Nanobody design against uracil phosphoribosyltransferase

The surface this nanobody covers on uracil phosphoribosyltransferase spans helices, strands and neighboring loops, with exposed hydrophobic side chains lying among charged ones. Every complex described here is a model, and every binding outcome is a prediction drawn from it, not a measurement.

Target sequence: MELHVLNHPLVEHKLTVLRDKNTPSSIFRELVSELVMLEAYEATRNLSVVAAPIETPVAPMTGKKLAEPRPIIVPVLRAGLGMLDGMTRLMPTAEVGFLGMKRDEEHPTQQVTYANRLPEDLSGRQCFLIDPMLATGGTLVAATHYLAERGAKDVTAINIIAAPEGIKYVEEHIDPSIEFKVVVCAVDEKLNDKCYIVPGLGDAGDRLYGVID

Starting nanobody: QVQLQESGGGLVQAGGSLRLSCAASEHTVVLLIMGWFRQAPGKEREFVAAIDLVEEETYYADSVKGRFTISRDNAKRTQYLQMSSLKPEDTAVYYCAASKYWYKRWKPEDYDYWGQGTQVTVSS

Predicted complex (target, then binder):
Amino acid sequence: MELHVLNHPLVEHKLTVLRDKNTPSSIFRELVSELVMLEAYEATRNLSVVAAPIETPVAPMTGKKLAEPRPIIVPVLRAGLGMLDGMTRLMPTAEVGFLGMKRDEEHPTQQVTYANRLPEDLSGRQCFLIDPMLATGGTLVAATHYLAERGAKDVTAINIIAAPEGIKYVEEHIDPSIEFKVVVCAVDEKLNDKCYIVPGLGDAGDRLYGVID
Amino acid sequence: QVQLQESGGGLVQAGGSLRLSCAASEHTVVLLIMGWFRQAPGKEREFVAAIDLVEEETYYADSVKGRFTISRDNAKRTQYLQMSSLKPEDTAVYYCAASKYWYKRWKPEDYDYWGQGTQVTVSS
Repeated sequence: MELHVLNHPLVEHKLTVLRDKNTPSSIFRELVSELVMLEAYEATRNLSVVAAPIETPVAPMTGKKLAEPRPIIVPVLRAGLGMLDGMTRLMPTAEVGFLGMKRDEEHPTQQVTYANRLPEDLSGRQCFLIDPMLATGGTLVAATHYLAERGAKDVTAINIIAAPEGIKYVEEHIDPSIEFKVVVCAVDEKLNDKCYIVPGLGDAGDRLYGVID
Repeated sequence: QVQLQESGGGLVQAGGSLRLSCAASEHTVVLLIMGWFRQAPGKEREFVAAIDLVEEETYYADSVKGRFTISRDNAKRTQYLQMSSLKPEDTAVYYCAASKYWYKRWKPEDYDYWGQGTQVTVSS
């Protein structure tokens, strides 16, 4: 497992504003998109390219374009939807599939991962799991293994902040046959008794959308 | 750019039914909400129905609940508005709309892309 923590003054500045309890949801959403684009730049260094002949207004040249098959962006529902804009602005041709959690009808105290519009065969695809928080790591392990069941071997998780406990859990439980990476803006101090990241930024879903029923 | 094209409008008697369709052009934008709005002469564009393309949740204006049904065919990038028990008050130009954002769906300002509209006329 590889862990990449962004180390950049602009990331530190934007994250500080993101964490501030007084930052309104509209600004929070903009900052999430900006931070995700910076994370995606770091996370996509290994994308495959092929030659692409073009003509500039001045001369022909051989450029590069992303190779097939297209990378896949996989938001973890629902908070991961807030990160989707930043990813698709950077990779507008990437395919998108969704993962979520629901109660197991046969075992109601358990959760199961489900997919929406995710290809059945992910062999040879570069997969980008996006979720704002890497807290306990359980969701990320379940999501990654779900993708692996469909043939994925190359999975990069993009989170805004992580707890050390979640990083350790993921490192211990991700199948070692999977080429797995995590990209984050920060690793925070710890999880609290309710499994919230400390100092954190609060509940990402609440901060993104501002609505509590 | 996403281009939306409505079809299926026309003249129908009160109590009748129509099915509107909205097809999206081939595009690279990930759309998360599809909606229908309507505008009667001299009135503002008002919300009719929406469908969330992630989990397929549906939303309706109170004036159409139980009479209209929104649905989606993802393979054809087409959404449908089945209108039943039509009333003269339903007479309007109906607009298809789409949004990149799943968290807002009730107002015209929440939508990024619009169709040209299709006329529905309900005679008494």

Numbering is sequential along each chain, not by an antibody scheme. At the start, the binder's CDR1 rests Val30 and Leu32 against the target's Leu84, Val96 and Phe98. CDR2 meets target Leu77, Arg78, Phe98 and the stretch from Tyr114 to Arg117, while CDR3 sets Trp102 and Tyr103 against target Arg29, Arg78, Leu81 and Tyr209. Each change below is made in the binder, on the best design so far.

Think of the first variant, Lys100Asn with Trp102His, as a predicted downgrade to binding. Lys100 has no stable contact here, but Trp102 lies against the target's Arg78, Leu81 and Tyr209. Histidine may be too small to replace it, though the variant has no reliable modeled placement to confirm that.

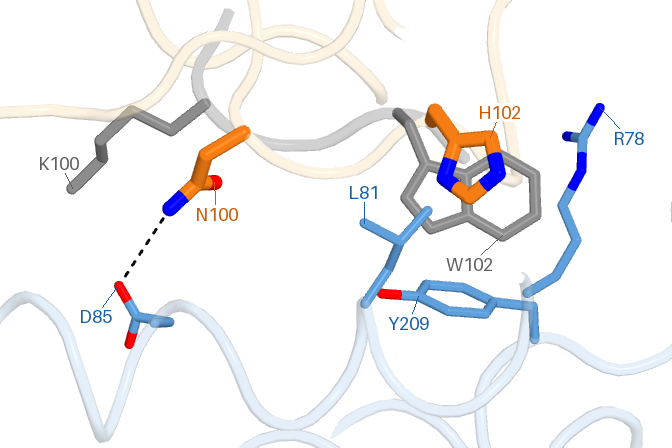
Trp102His and Lys100Asn near target Arg78, Leu81, Asp85 and Tyr209, with old side chains gray, new ones orange and target residues blue. Throughout, dashed lines are the polar contacts of just the one model drawn; some don't hold up in repeat predictions, and the text doesn't count them.

What Tyr101Phe with Tyr103Val does is boost predicted binding greatly. Tyr101 only grazes the target's Asp85, whereas phenylalanine settles against both it and Arg29. Val103 gives up tyrosine's hydrogen bond to Arg29 and its contact with Tyr209, but CDR1 gains contacts with target Leu81, Leu84 and Pro92. Perhaps the trimmed loop lets the whole binder seat better. Both changes carry forward.

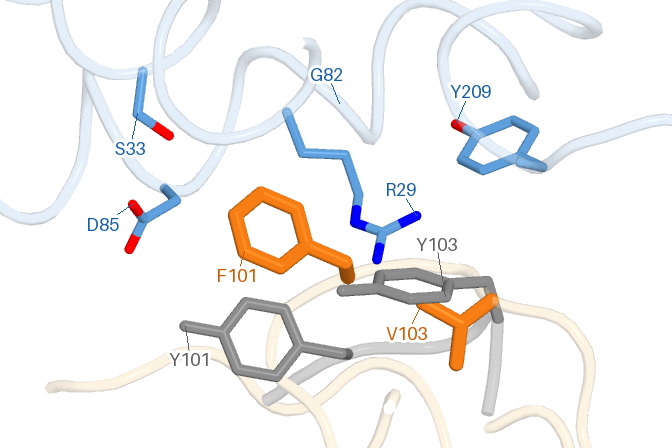
Tyr101Phe and Tyr103Val near target Arg29, Asp85 and Tyr209.

Once Trp102Tyr is made, the binder is expected to grip about as tightly as the best design so far. Tyrosine keeps the contacts with target Arg78, Leu81 and Tyr209 and adds a hydrogen bond to Arg78. Either large aromatic ring seems to serve, and tryptophan stays.

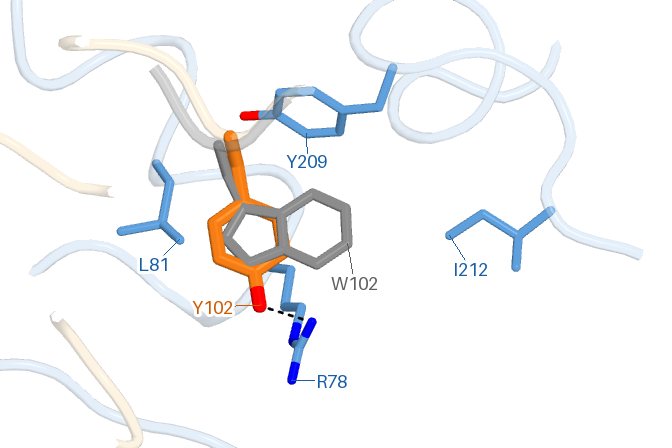
Trp102Tyr near target Arg78, Leu81 and Tyr209.

Think of Val30Tyr as an upgrade to predicted binding. Valine now reaches only the target's Leu84, while tyrosine spans Leu84, Val96 and Phe98. Covering this hydrophobic patch probably outweighs a lost salt bridge between binder Asp52 and target Arg78. The binder's Lys100 also gains a salt bridge to target Glu30. Tyr30 is kept.

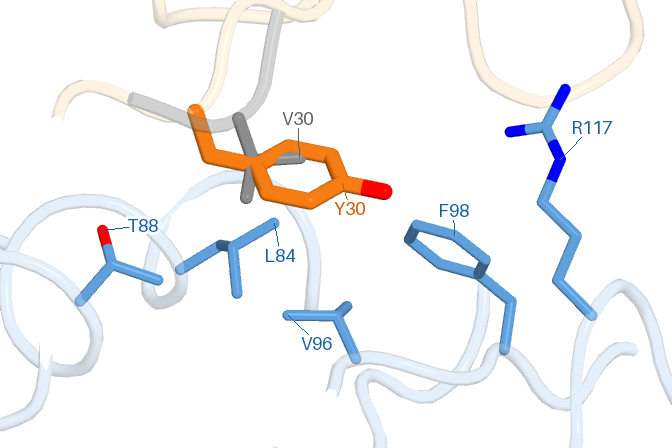
Val30Tyr near target Leu84, Val96 and Phe98.

Tyr30Lys with Leu32Trp sharply reduces predicted binding. The variant cannot be placed with confidence, so its contacts are unknown. Lysine would bring a charge to the patch tyrosine covers, and tryptophan may crowd the spot where leucine meets target Leu81.

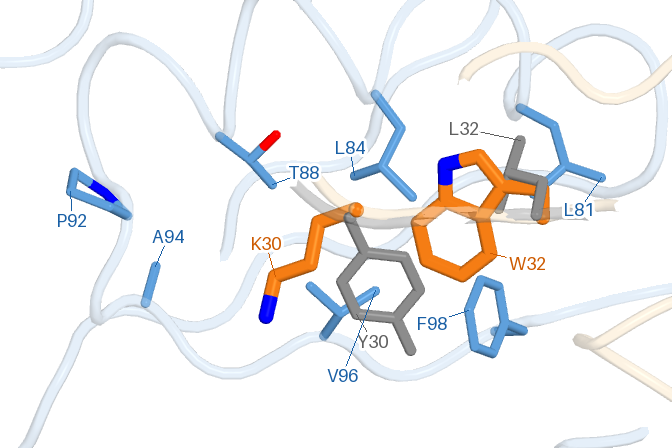
Tyr30Lys and Leu32Trp near target Leu81, Leu84, Val96 and Phe98.

Once Tyr30Val and Phe101Thr are made, the modeled grip is much looser. Valine again touches only target Leu84, and threonine just brushes Arg29 where phenylalanine lay against Arg29, Glu30 and Asp85. Removing two rings likely leaves too little surface buried.

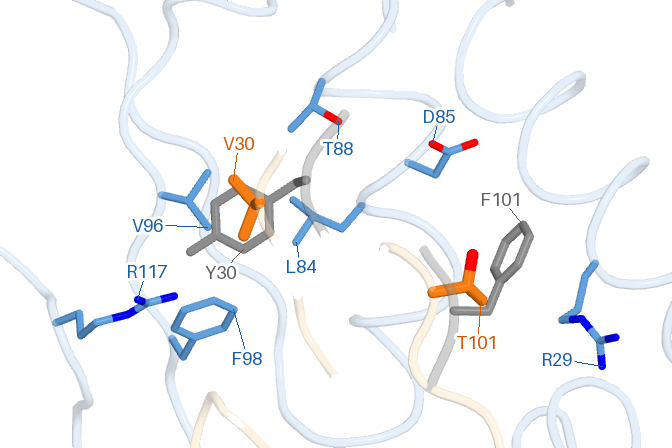
Tyr30Val and Phe101Thr near target Arg29, Leu84, Asp85, Val96 and Phe98.

Think of Tyr30Asn with Leu32Gln as a predicted downgrade. Glutamine stays against target Leu81 and adds a hydrogen bond to its backbone, but asparagine keeps Leu84 while losing Val96 and Phe98. Polar amides seem a poor trade on this greasy surface.

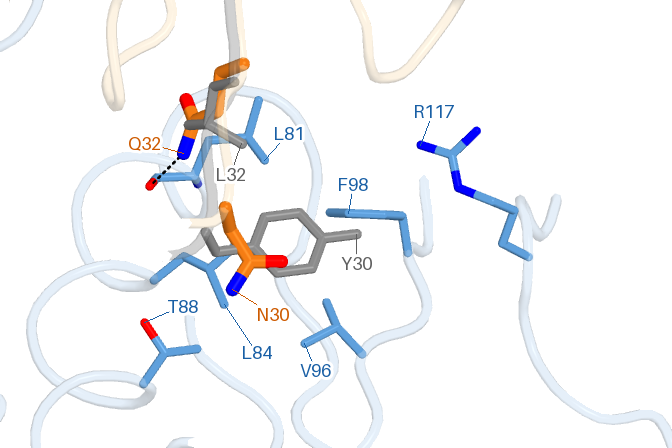
Tyr30Asn and Leu32Gln near target Leu81, Leu84, Val96 and Phe98.

What Glu109Asp with Asp112Asn does is raise predicted binding substantially. Position 109 has no lasting target contact before or after. Asp112, however, sits near the target's Glu30, and neutral asparagine plausibly relieves that repulsion, though neither change is tried alone. The binder's Lys104 also comes to lie against target Tyr209 and hydrogen bonds to the Gly210 backbone. Both changes are kept.

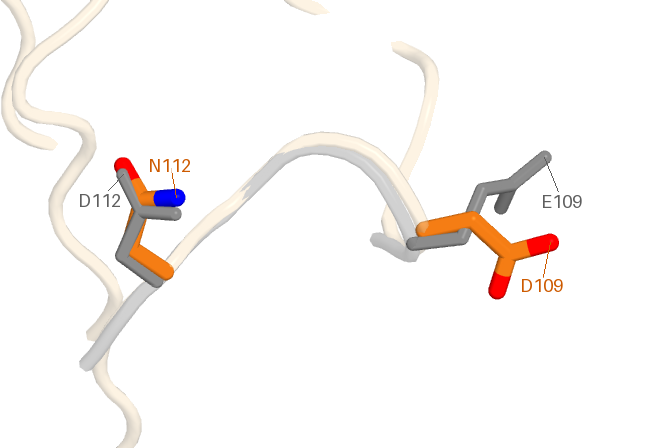
Asp112Asn and Glu109Asp, with no target residue close enough to be drawn.

Once Lys100Arg and Lys107Thr are made, the binder is expected to hold far more loosely. Arginine keeps lysine's salt bridges to target Glu30 and Asp85, and the same proximity to positively charged Arg89. Threonine loses a glancing touch on Asp213, and binder Lys104 leaves target Tyr209. These small shifts do not readily explain so large a drop.

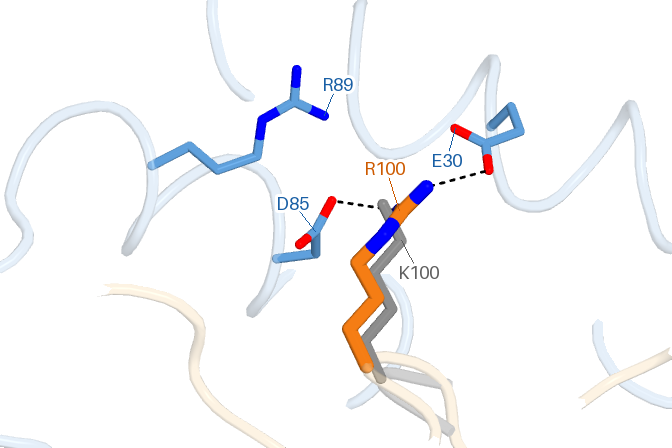
Lys100Arg near target Glu30, Asp85 and Arg89.

Think of Lys100Ile with Asp110Leu as a major downgrade in predicted binding. Isoleucine still touches target Asp85 but cannot pair with its charge or that of Glu30, and leucine forfeits Asp110's salt bridge to target Arg29. Hydrophobic side chains appear ill suited to these charged partners.

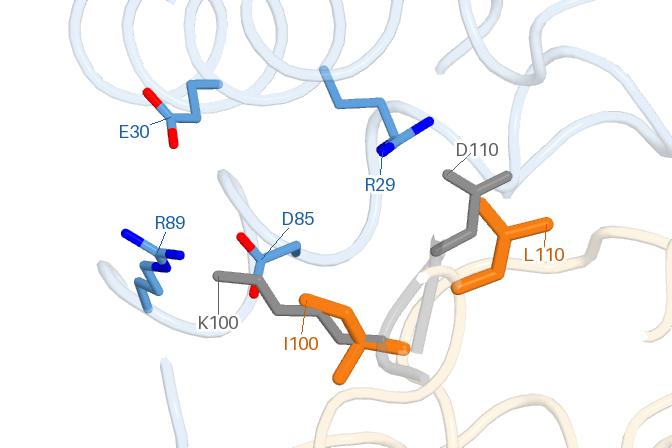
Lys100Ile and Asp110Leu near target Arg29, Glu30, Asp85 and Arg89.

Val54Ile with Phe101Ile cuts predicted binding steeply. Val54 nestles among target Leu77, Leu81 and Phe98, where an extra carbon may not fit, and Ile101 removes the ring from Arg29 and Glu30. With no dependable model of the complex, both explanations remain guesses.

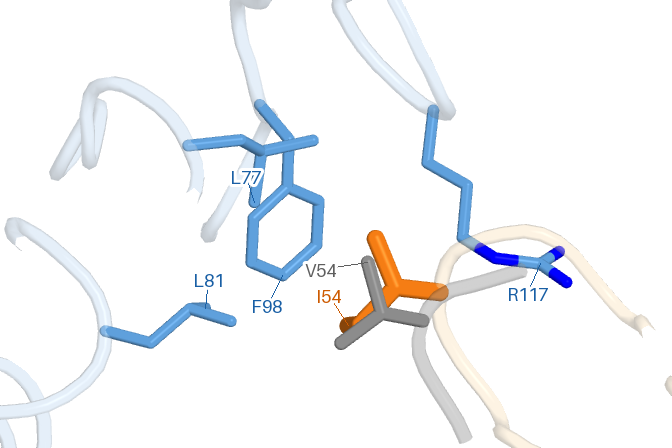
Val54Ile near target Leu77, Leu81, Phe98 and Arg117.

Once Val103Asp and Asp110Glu are made, the predicted grip weakens greatly. Both new acids form salt bridges with target Arg29, which valine simply leaned on and Asp110 already paired with. Meanwhile binder Lys100 and Phe101 lose target Glu30, and Trp102 loses Tyr209. Crowding acids around one arginine may pull CDR3 out of position.

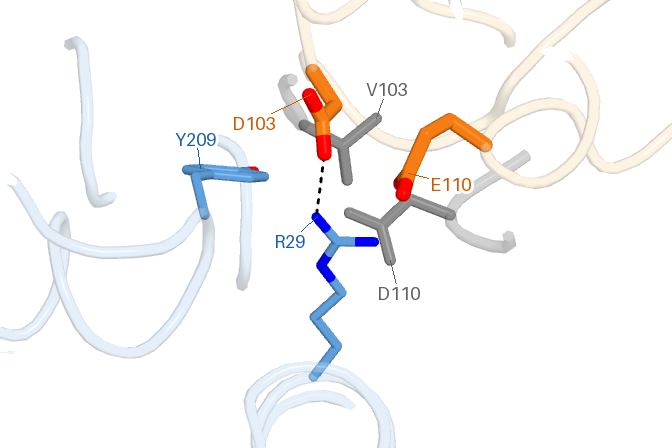
Val103Asp and Asp110Glu near target Arg29 and Tyr209.

Think of Val54Ser as a severe downgrade to computed binding. Serine still touches target Leu81 and Phe98 but loses Leu77, and the backbone hydrogen bonds from binder positions 53 and 54 to target Arg117 disappear. As a lone change, it suggests that valine both fills this hydrophobic niche and holds CDR2 in register.

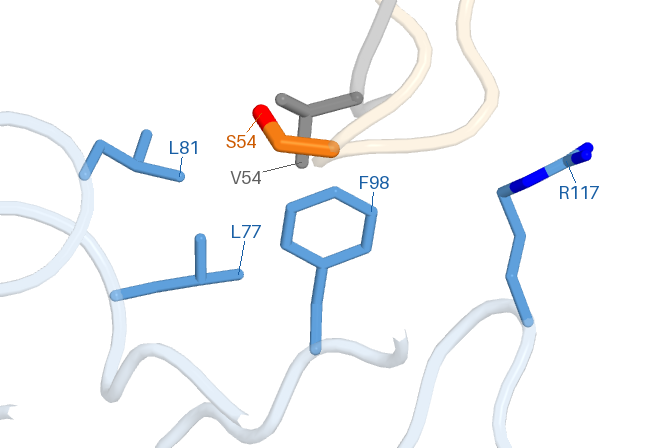
Val54Ser near target Leu77, Leu81, Phe98 and Arg117.

What Val103Ile with Asp110Ser does is lower predicted binding a long way. Where valine rested on target Arg29, isoleucine only skims it and Tyr209, and serine cannot replace the salt bridge to Arg29. The looser hold on this arginine is the likely cost.

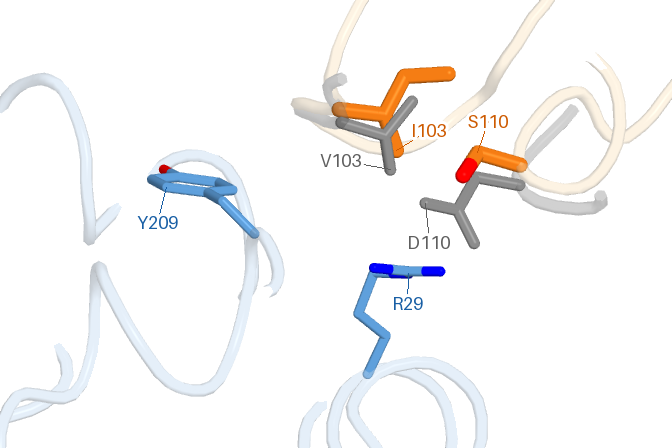
Val103Ile and Asp110Ser near target Arg29 and Tyr209.

Once Thr28Phe and Tyr30Ser are made, the binder is predicted to grip much less tightly. Phenylalanine loses threonine's contact with target Pro92 and finds no stable substitute, while serine retains Leu84 but not Val96 or Phe98. CDR1 seems to lose much of its footing, and Lys104 in CDR3 also lets go of target Tyr209 and Gly210.

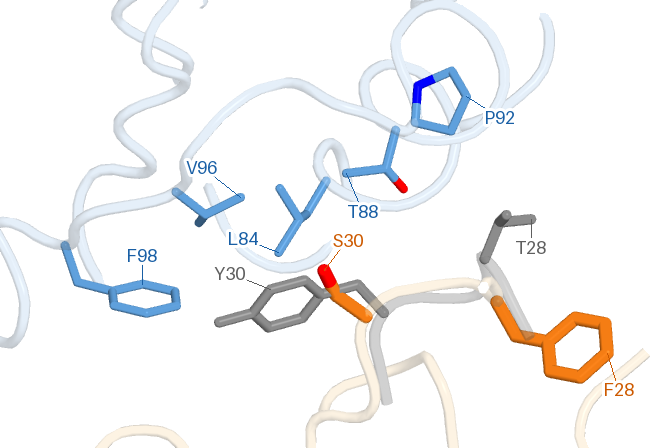
Tyr30Ser and Thr28Phe near target Leu84, Pro92, Val96 and Phe98.

Think of Tyr30Arg with Asp110Tyr as a large predicted downgrade. Arginine reaches target Leu84 and Val96 but misses Phe98, and Tyr110 merely grazes Arg29 where aspartate formed a salt bridge. Either loss could account for the drop.

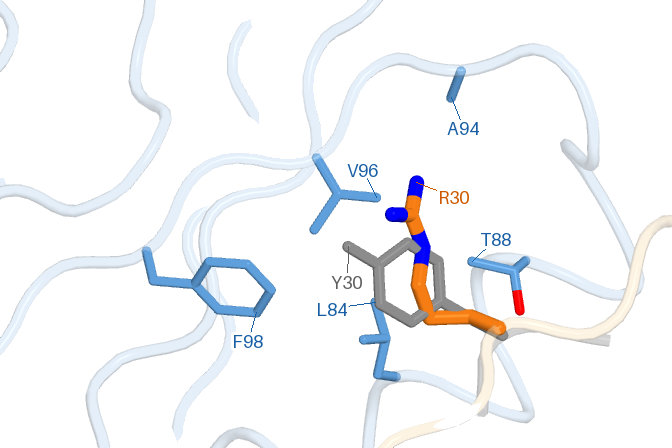
Tyr30Arg near target Leu84, Val96 and Phe98.

The best design overall carries Val30Tyr, Tyr101Phe, Tyr103Val, Glu109Asp and Asp112Asn. It is predicted to bind far better than the starting nanobody, with a confidently modeled interface.

Final nanobody: QVQLQESGGGLVQAGGSLRLSCAASEHTVYLLIMGWFRQAPGKEREFVAAIDLVEEETYYADSVKGRFTISRDNAKRTQYLQMSSLKPEDTAVYYCAASKFWVKRWKPDDYNYWGQGTQVTVSS

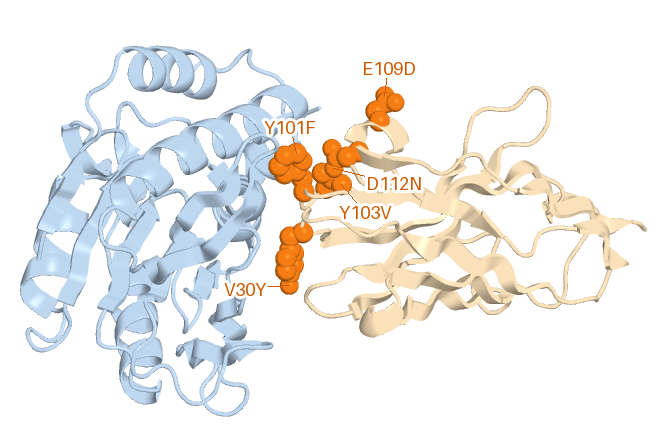
The whole final complex, with the target pale blue, the binder pale orange and side chains that differ from the start as orange spheres.

On the hydrophobic part of this target, the predictions favor close, nonpolar coverage. That means tyrosine at binder position 30 across target Leu84, Val96 and Phe98, leucine at 32 against Leu81, and valine at 54 beside Leu77, with the CDR2 backbone bonded to Asn116 and Arg117. Position 102 takes tryptophan or tyrosine against target Arg78, Leu81 and Tyr209.

On the charged part, the favored binder has Phe101 and a compact Val103 against target Arg29, Asp110 paired with that arginine, Lys100 bridging target Glu30 and Asp85, and a neutral residue at 112. Several of these preferences rest on paired changes, so their individual weights are uncertain. The predictions argue against small or charged side chains at 30, serine at 54, losing the ring at 101, and giving up the established salt bridges. An added hydrogen bond or salt bridge is not by itself a reason to expect tighter binding.